# Mutating a minibinder against Alba

The target is the DNA/RNA-binding protein Alba.

Target sequence: MSNEPKVIYVGRKPPMNYVLGIITSFAGPDAKEVIVKARGQAIKTAVDAVEIARRRFMTKLNISKISIGTEEMPPREGENRSRSISTIEITLTQQ

Starting minibinder: PSKAFILIAEIFPVFAKINRIKAKGPPYSKADREELRKLKKERRKLRKEFDVAARREERAANQ

Folding the sequences together gives this model.
């Protein structure tokens, strides 16, 4: 019964798909917080989508938190070293 | 504005109407079930048009 925030994972779809996801996530009566998550090259797409949503559709949308980090991934088959990938989490709230 | 942009503006009210009915919670009235069916059909149509437009526009921007 928790009122958890909506999480959007950004991947390889067009940036406008994630813009739609952000906007529609705020369409419900329980919409308080949306967290946009991305890794690696998807980070640019995530930033683009958030900025389009904020600048073009939802002028009251607030970026309340940005967290960056690194995730360790298991080695690929035949490799000894783990792989590191950059991460971002962008927390959005609506005024 | 681009076609994908325009379609976002058309899709949003449909999502909002669906969510307003869903906020009432089950069981839904016969009228609300019929309205949900119509709204979900409209959402599917608009989403399909949006997906085509967004993909086409991304390809054009990347050339």
């Amino acid at each position: 019964m928790s009122n958890e925030p909506k999480v959007i994972y950004v991947g390889r779809k067009p940036p406008m798909n994630y813009v739609l996801g952000i906007i529609t996530s705020f369409a419900g009566p329980d919409a308080k917080e949306v967290i946009v998550k991305a890794r690696g090259q998807a980070i640019k797409t995530a930033v683009d989508a958030v900025e389009i949503a904020r600048r073009r559709f939802m002028t009251k949308l607030n970026i309340s938190k940005i967290s960056i980090g690194t995730e360790e991934m298991p080695p690929r088959e035949g490799e000894n070293r783990s792989r590191s990938i950059s991460t971002i989490e962008i927390t959005l709230t609506q005024q | 504005p681009s076609k994908a942009f325009i379609l976002i503006a058309e899709i949003f009210p449909v999502f909002a109407k669906i969510n307003r009915i869903k906020a009432k919670g089950p069981p839904y009235s016969k009228a609300d079930r019929e309205e949900l069916r119509k709204l979900k059909k409209e959402r599917r149509k608009l989403r399909k048009e949006f997906d085509v437009a967004a993909r086409r526009e991304e390809r054009a921007a990347n050339q």

All structures and binding effects here are computed rather than measured, so they may be mistaken.

## Round 1: Glu58→Ile

Glu58, on the binder's second helix, rests against Pro14 in an Alba loop. Where isoleucine replaces it, predicted affinity slips, so the starting sequence remains the working design. The variant cannot be placed reliably on Alba, which leaves the cause open.

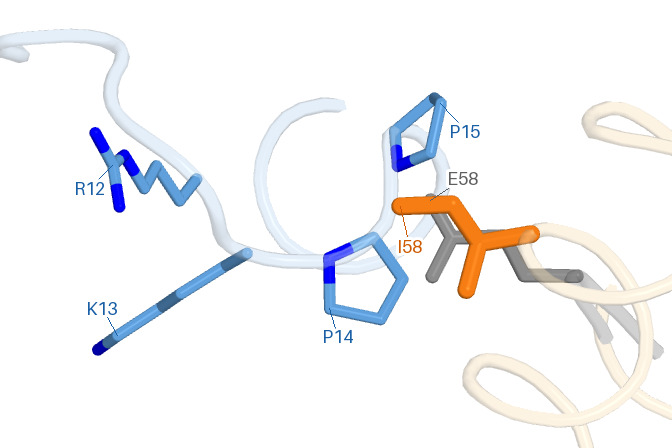
Glu58→Ile near Alba's Lys13, Pro14 and Pro15, with the old side chain gray, the new one orange and target residues blue. These views use one predicted model apiece and draw its polar contacts as dashes; the description keeps to bonds found in a majority of the models.

## Round 2: Phe15→His

Phe15, on the binder's first helix, lies against Alba's Thr24. The histidine variant is predicted to perform better than the working design, and the mutation is kept. His15 still touches Thr24 and adds a hydrogen bond to its backbone. Either that bond or the smaller ring could explain the gain.

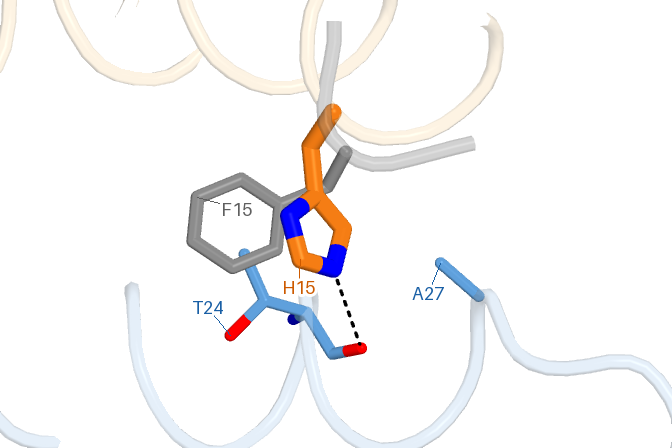
Phe15→His beside Alba's Thr24 and Ala27.

## Round 3: Phe50→Tyr

From the binder's second helix, Phe50 covers Met16, Asn17 and Leu20 on an Alba helix. Introducing tyrosine is expected to lower binding sharply, so phenylalanine stays. No dependable pose emerges, but tyrosine's added hydroxyl may be costly to bury against this largely nonpolar patch.

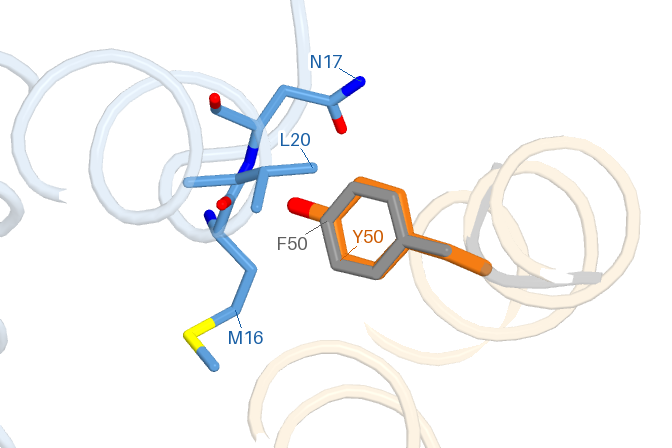
Phe50→Tyr, overlaid on the earlier design's pose, with Alba's Met16, Asn17 and Leu20.

## Round 4: Phe50→Lys

Lysine now replaces the same ring over Alba's Met16, Asn17 and Leu20. Modelled binding trails far behind that of the working design. This variant's placement is also uncertain, though a flexible, charged chain is plausibly a poor substitute for a flat hydrophobic surface.

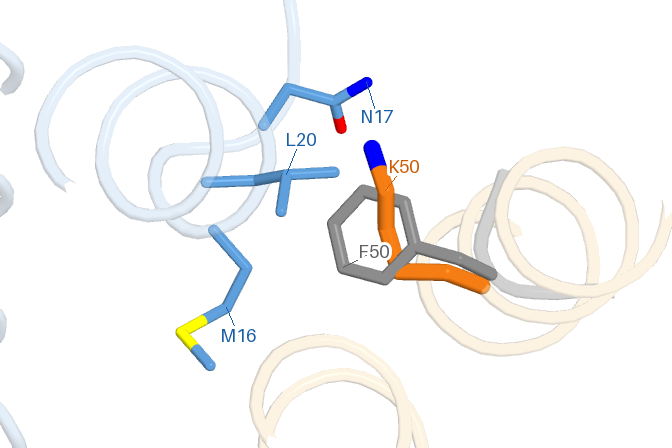
Phe50→Lys, overlaid on the earlier design's pose, with Alba's Met16, Asn17 and Leu20.

## Round 5: Phe12→Thr

Phe12, on the binder's first helix, contacts Alba's Ile23 and Ala27. The threonine variant is predicted to gain a great deal of affinity, and Thr12 joins His15 in the working design.

Thr12 touches only Ile23, and the binder's Asp51 loses a hydrogen bond to Alba's Asn17, so the contacts alone don't explain the gain. Perhaps the ring is too bulky to let the helix settle.

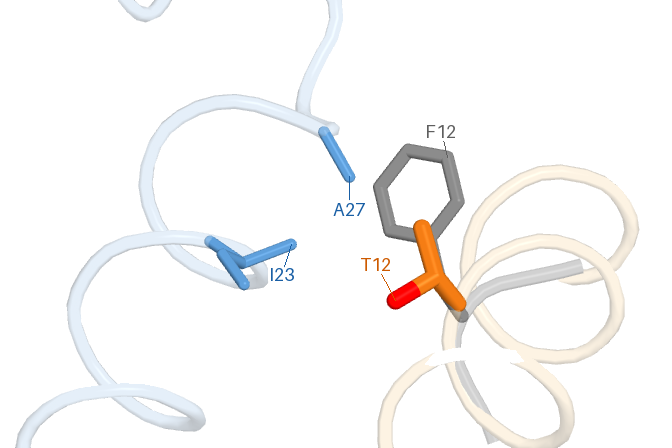
Phe12→Thr beside Alba's Ile23 and Ala27.

## Round 6: His15→Asp

The binder's His15 leans on Alba's Thr24 and hydrogen-bonds to its backbone. Following mutation to aspartate, Alba is expected to be bound less well. Asp15 only grazes Alba's Thr24 and Ala27, and the binder's Thr12 leaves Alba's Ile23. Charged aspartate cannot donate a hydrogen bond and offers little nonpolar surface, which probably leaves it nothing to hold with.

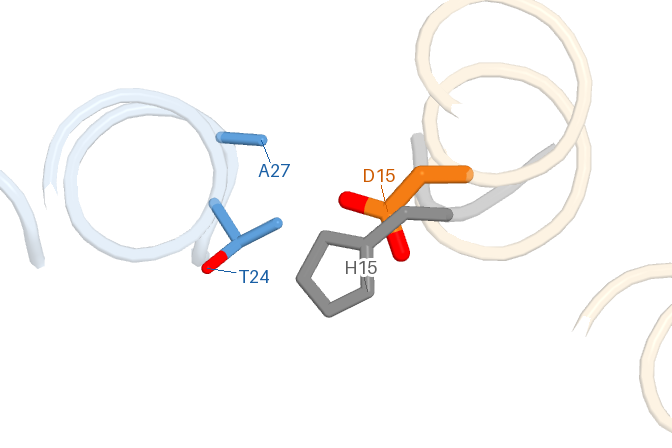
His15→Asp near Alba's Thr24 and Ala27.

## Round 7: Arg47→Phe

Arg47, on the binder's second helix, lies against Alba's Leu20. In the predictions, the phenylalanine variant performs far worse than the working design. The ring still meets Leu20 and the binder's Asp51 regains its bond to Alba's Asn17, but the binder's Ile8 loses Alba's Met16. A rigid ring may disturb packing that flexible arginine accommodates.

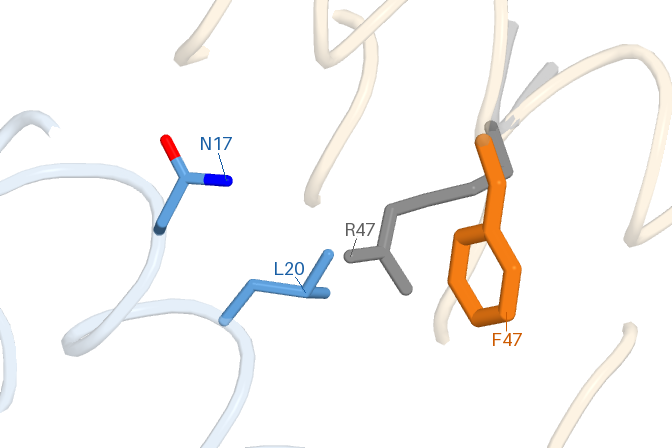
Arg47→Phe with Alba's Asn17 and Leu20.

## Round 8: Ala23→Trp

Ala23, on the binder's first helix, just brushes Pro29 in an Alba loop. Introducing tryptophan lowers predicted binding steeply. The large ring does press against Pro29, so the contacts offer no clear explanation. There may be too little room for such bulk beside the loop.

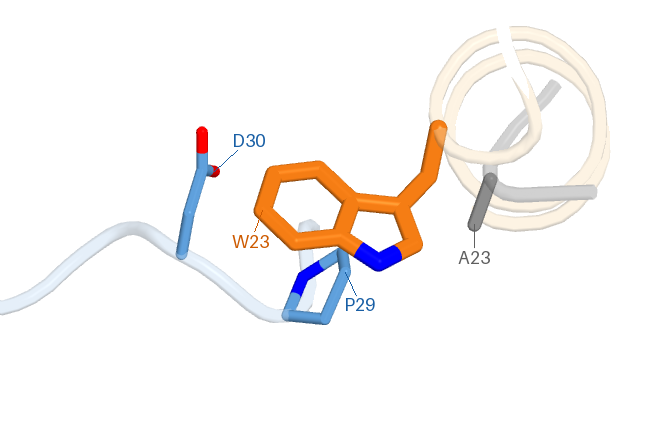
Ala23→Trp near Alba's Pro29 and Asp30.

## Round 9: His15→Val

Valine replaces the binder's His15, which touches Alba's Thr24 and bonds to its backbone. Computed binding surpasses that of the working design, so Val15 is carried forward with Thr12.

The hydrogen bond disappears, but valine fits against Alba's Thr24 and Ala27, and the binder's Ile8 now reaches Alba's Ile23. Compact nonpolar packing appears to be worth more here than the bond.

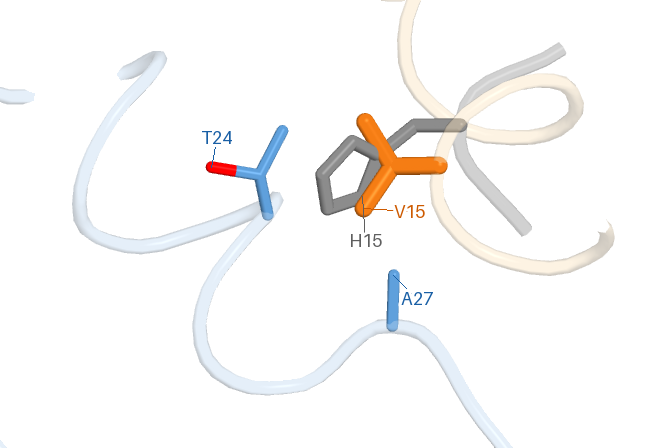
His15→Val beside Alba's Thr24 and Ala27.

## Round 10: Phe50→Leu

The binder's Phe50 spans Alba's Met16, Asn17 and Leu20. The leucine variant is predicted to lose a great deal of affinity. Leucine reaches only Leu20, while the binder's Ile8 and Thr12 lose Alba's Ile23, and Val15 loses Alba's Ala27. Hydrophobicity alone seems insufficient: the broad ring may help seat both binder helices.

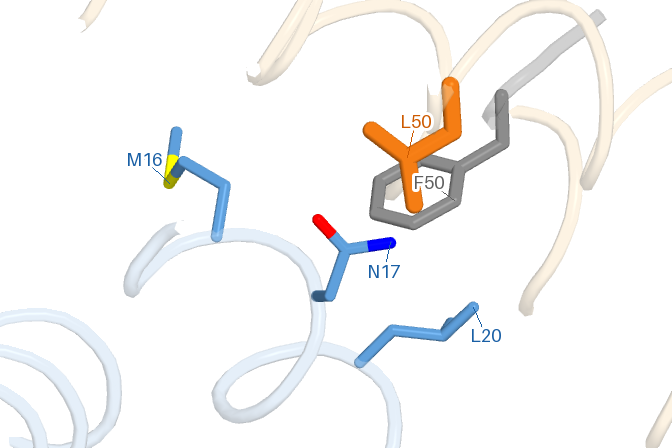
Phe50→Leu with Alba's Met16, Asn17 and Leu20.

## Round 11: Glu58→Val

In the working design, Glu58 lies along Alba's Pro14 and Pro15. Where valine takes its place, modelled affinity drops. Only the Pro14 contact survives, suggesting that a short, branched side chain cannot follow the loop as far as glutamate does.

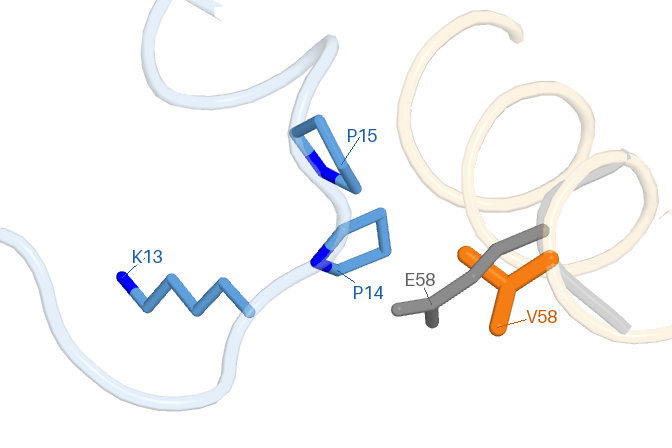
Glu58→Val near Alba's Lys13, Pro14 and Pro15.

## Round 12: Ala4→Leu

Ala4, early in the binder's first helix, touches Alba's Met16. The leucine variant is predicted to perform worse than the working design. Leu4 keeps that contact and the binder's Asp51 bonds to Alba's Asn17. However, the binder's Ile8 loses Alba's Val19 and Leu20, and Thr12 loses Alba's Ile23. The larger side chain probably props the helix away.

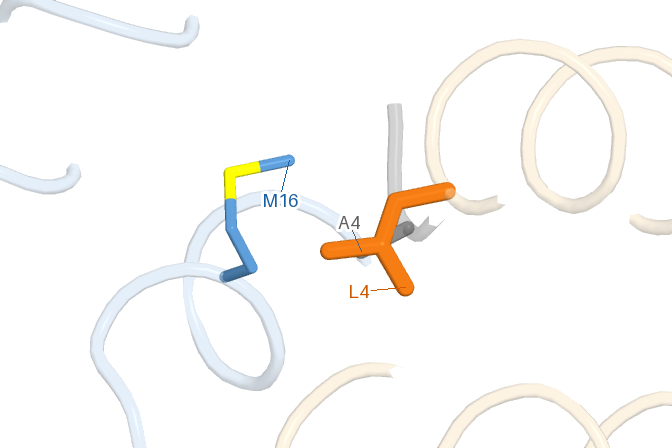
Ala4→Leu beside Alba's Met16.

## Round 13: Ala16→Leu

Ala16, on the binder's first helix, skims Alba's Ala27 and Gly28. Introducing leucine is expected to weaken binding greatly. Leu16 meets Ala27 and the binder's Phe5 gains Alba's Met16. Meanwhile, the binder's Val15 loses Alba's Thr24, and Asn19 loses its hydrogen bond to Alba's Ala27 backbone. The added bulk seems to displace its neighbors.

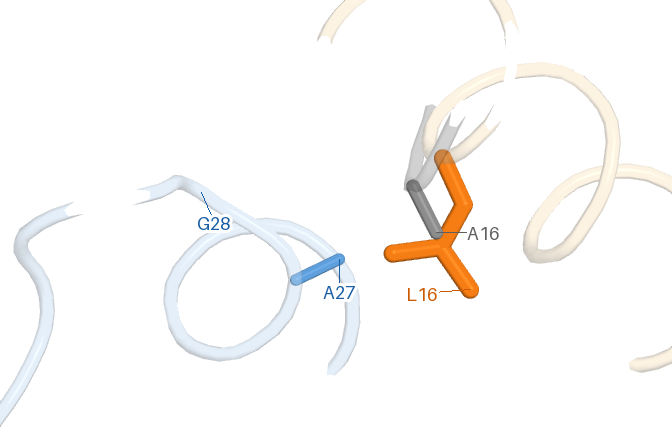
Ala16→Leu near Alba's Ala27 and Gly28.

## Round 14: Arg55→Lys

Arg55, on the binder's second helix, makes glancing contact with Alba's Pro14. Predicted binding with lysine resembles that of the working design, which keeps arginine. Lysine touches Pro14 just as lightly, as might be expected for a charge-preserving swap at the rim.

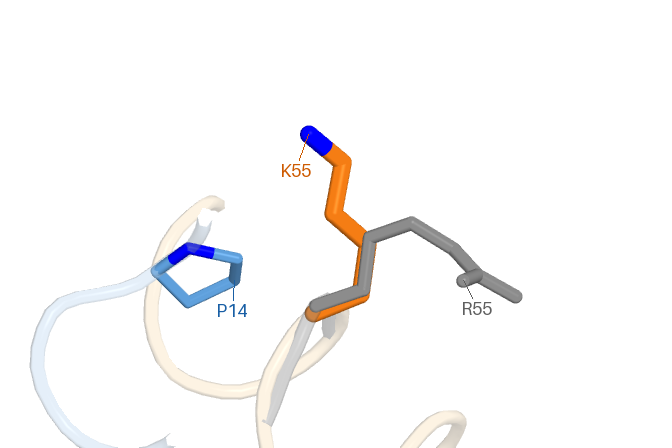
Arg55→Lys near Alba's Pro14.

## Round 15: Thr12→Leu

The binder's Thr12 sits against Alba's Ile23. The leucine variant is expected to lose affinity. Leu12 retains Ile23 and the binder's Phe5 picks up Alba's Met16, but the binder's Ile8 loses Alba's Ile23, and Val15 loses Alba's Thr24 and Ala27. Together with the phenylalanine comparison, this suggests limited space at position 12.

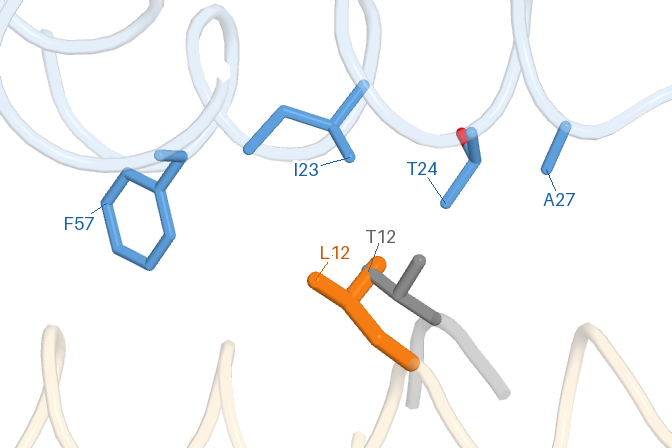
Thr12→Leu with Alba's Ile23, Thr24, Ala27 and Phe57.

## Round 16: Ile8→Leu

Ile8, on the binder's first helix, nestles among Alba's Val19, Leu20, Ile23 and Phe57. Following mutation to leucine, Alba is predicted to be bound far less well. There is no trustworthy pose to inspect. Since the two side chains are isomers, the likely cause is shape, with isoleucine's branching better matching this hydrophobic cluster.

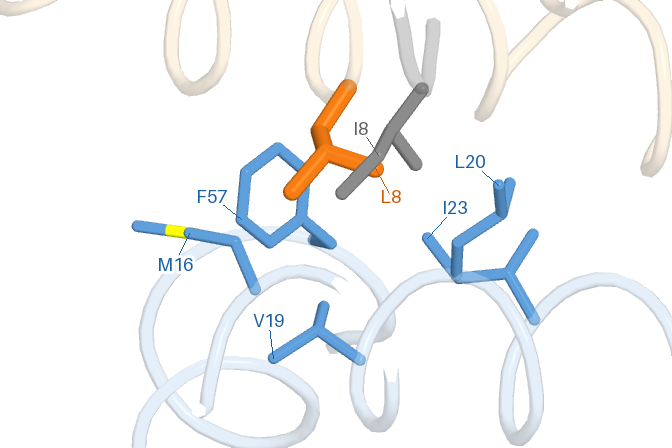
Ile8→Leu with Alba's Met16, Val19, Leu20, Ile23 and Phe57.

## Round 17: Arg20→Lys

Arg20, on the binder's first helix, scarcely reaches Alba's Pro29. Where lysine is substituted, computed affinity is about the same, and the working design is unchanged. Lysine also only brushes Pro29, so neither side chain appears to contribute much packing.

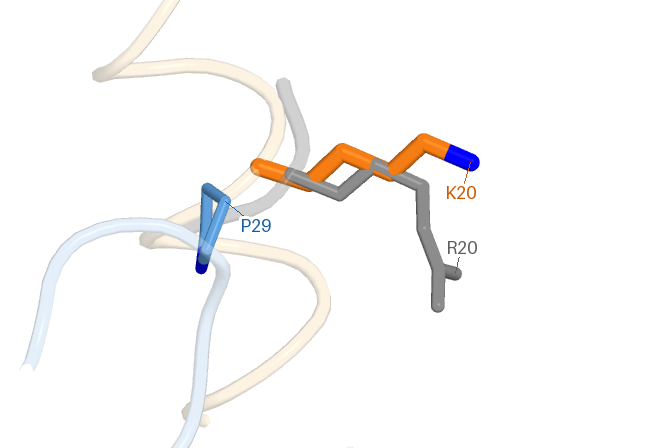
Arg20→Lys near Alba's Pro29.

## Round 18: Glu58→Ile

This mutation returns with Thr12 and Val15 in place and the binder's Glu58 touching Alba's Pro14 and Pro15. The variant is again predicted to perform worse than the working design. Isoleucine keeps only Pro14, although the binder's Phe5 gains Alba's Met16. As with valine, branching near the backbone may limit its reach.

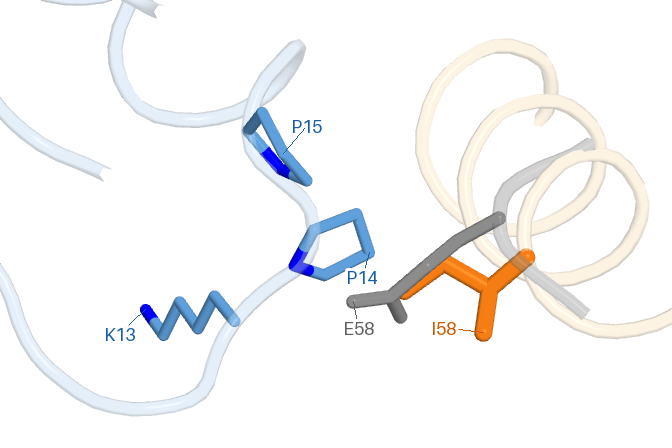
Glu58→Ile beside Alba's Lys13, Pro14 and Pro15.

## What Alba wants from a binder

The best design carries Phe12→Thr + Phe15→Val. It is predicted to bind far better than the start, with a confidently modelled interface.

Final sequence: PSKAFILIAEITPVVAKINRIKAKGPPYSKADREELRKLKKERRKLRKEFDVAARREERAANQ

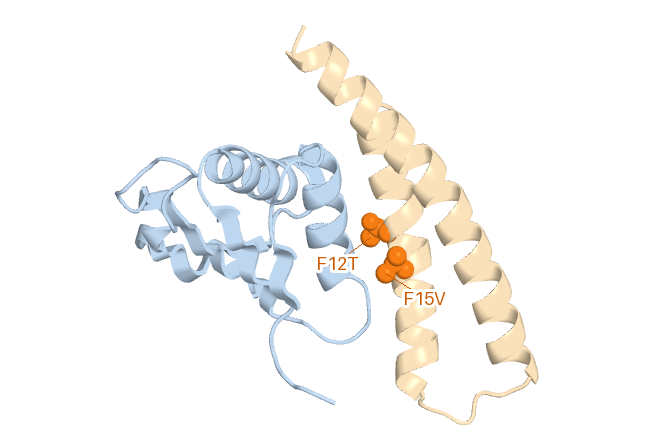
The final complex, with Alba pale blue, the binder pale orange and the side chains that differ from the start as orange spheres.

The predictions favor a closely fitted hydrophobic core. Binder position 8 wants isoleucine among Alba's Val19, Leu20, Ile23 and Phe57, and position 50 wants phenylalanine across Alba's Met16, Asn17 and Leu20. Even close chemical relatives fare poorly at both.

Along the binder's first helix, the predictions favor compact side chains: threonine at 12, valine at 15, and alanine at 4, 16 and 23. In that arrangement, the binder's Phe5 meets Alba's Arg56 and Phe57, and the binder's Asn19 hydrogen-bonds to Alba's Ala27 backbone, though neither position is tested directly.

On the second helix, long, flexible side chains are preferred at two spots: Arg47 against Alba's Leu20, and Glu58 along Alba's Pro14 and Pro15. Binder rim positions 20 and 55 accept arginine or lysine. The predictions argue against aspartate at 15, lysine at 50, and extra bulk that makes a local contact at its neighbors' expense.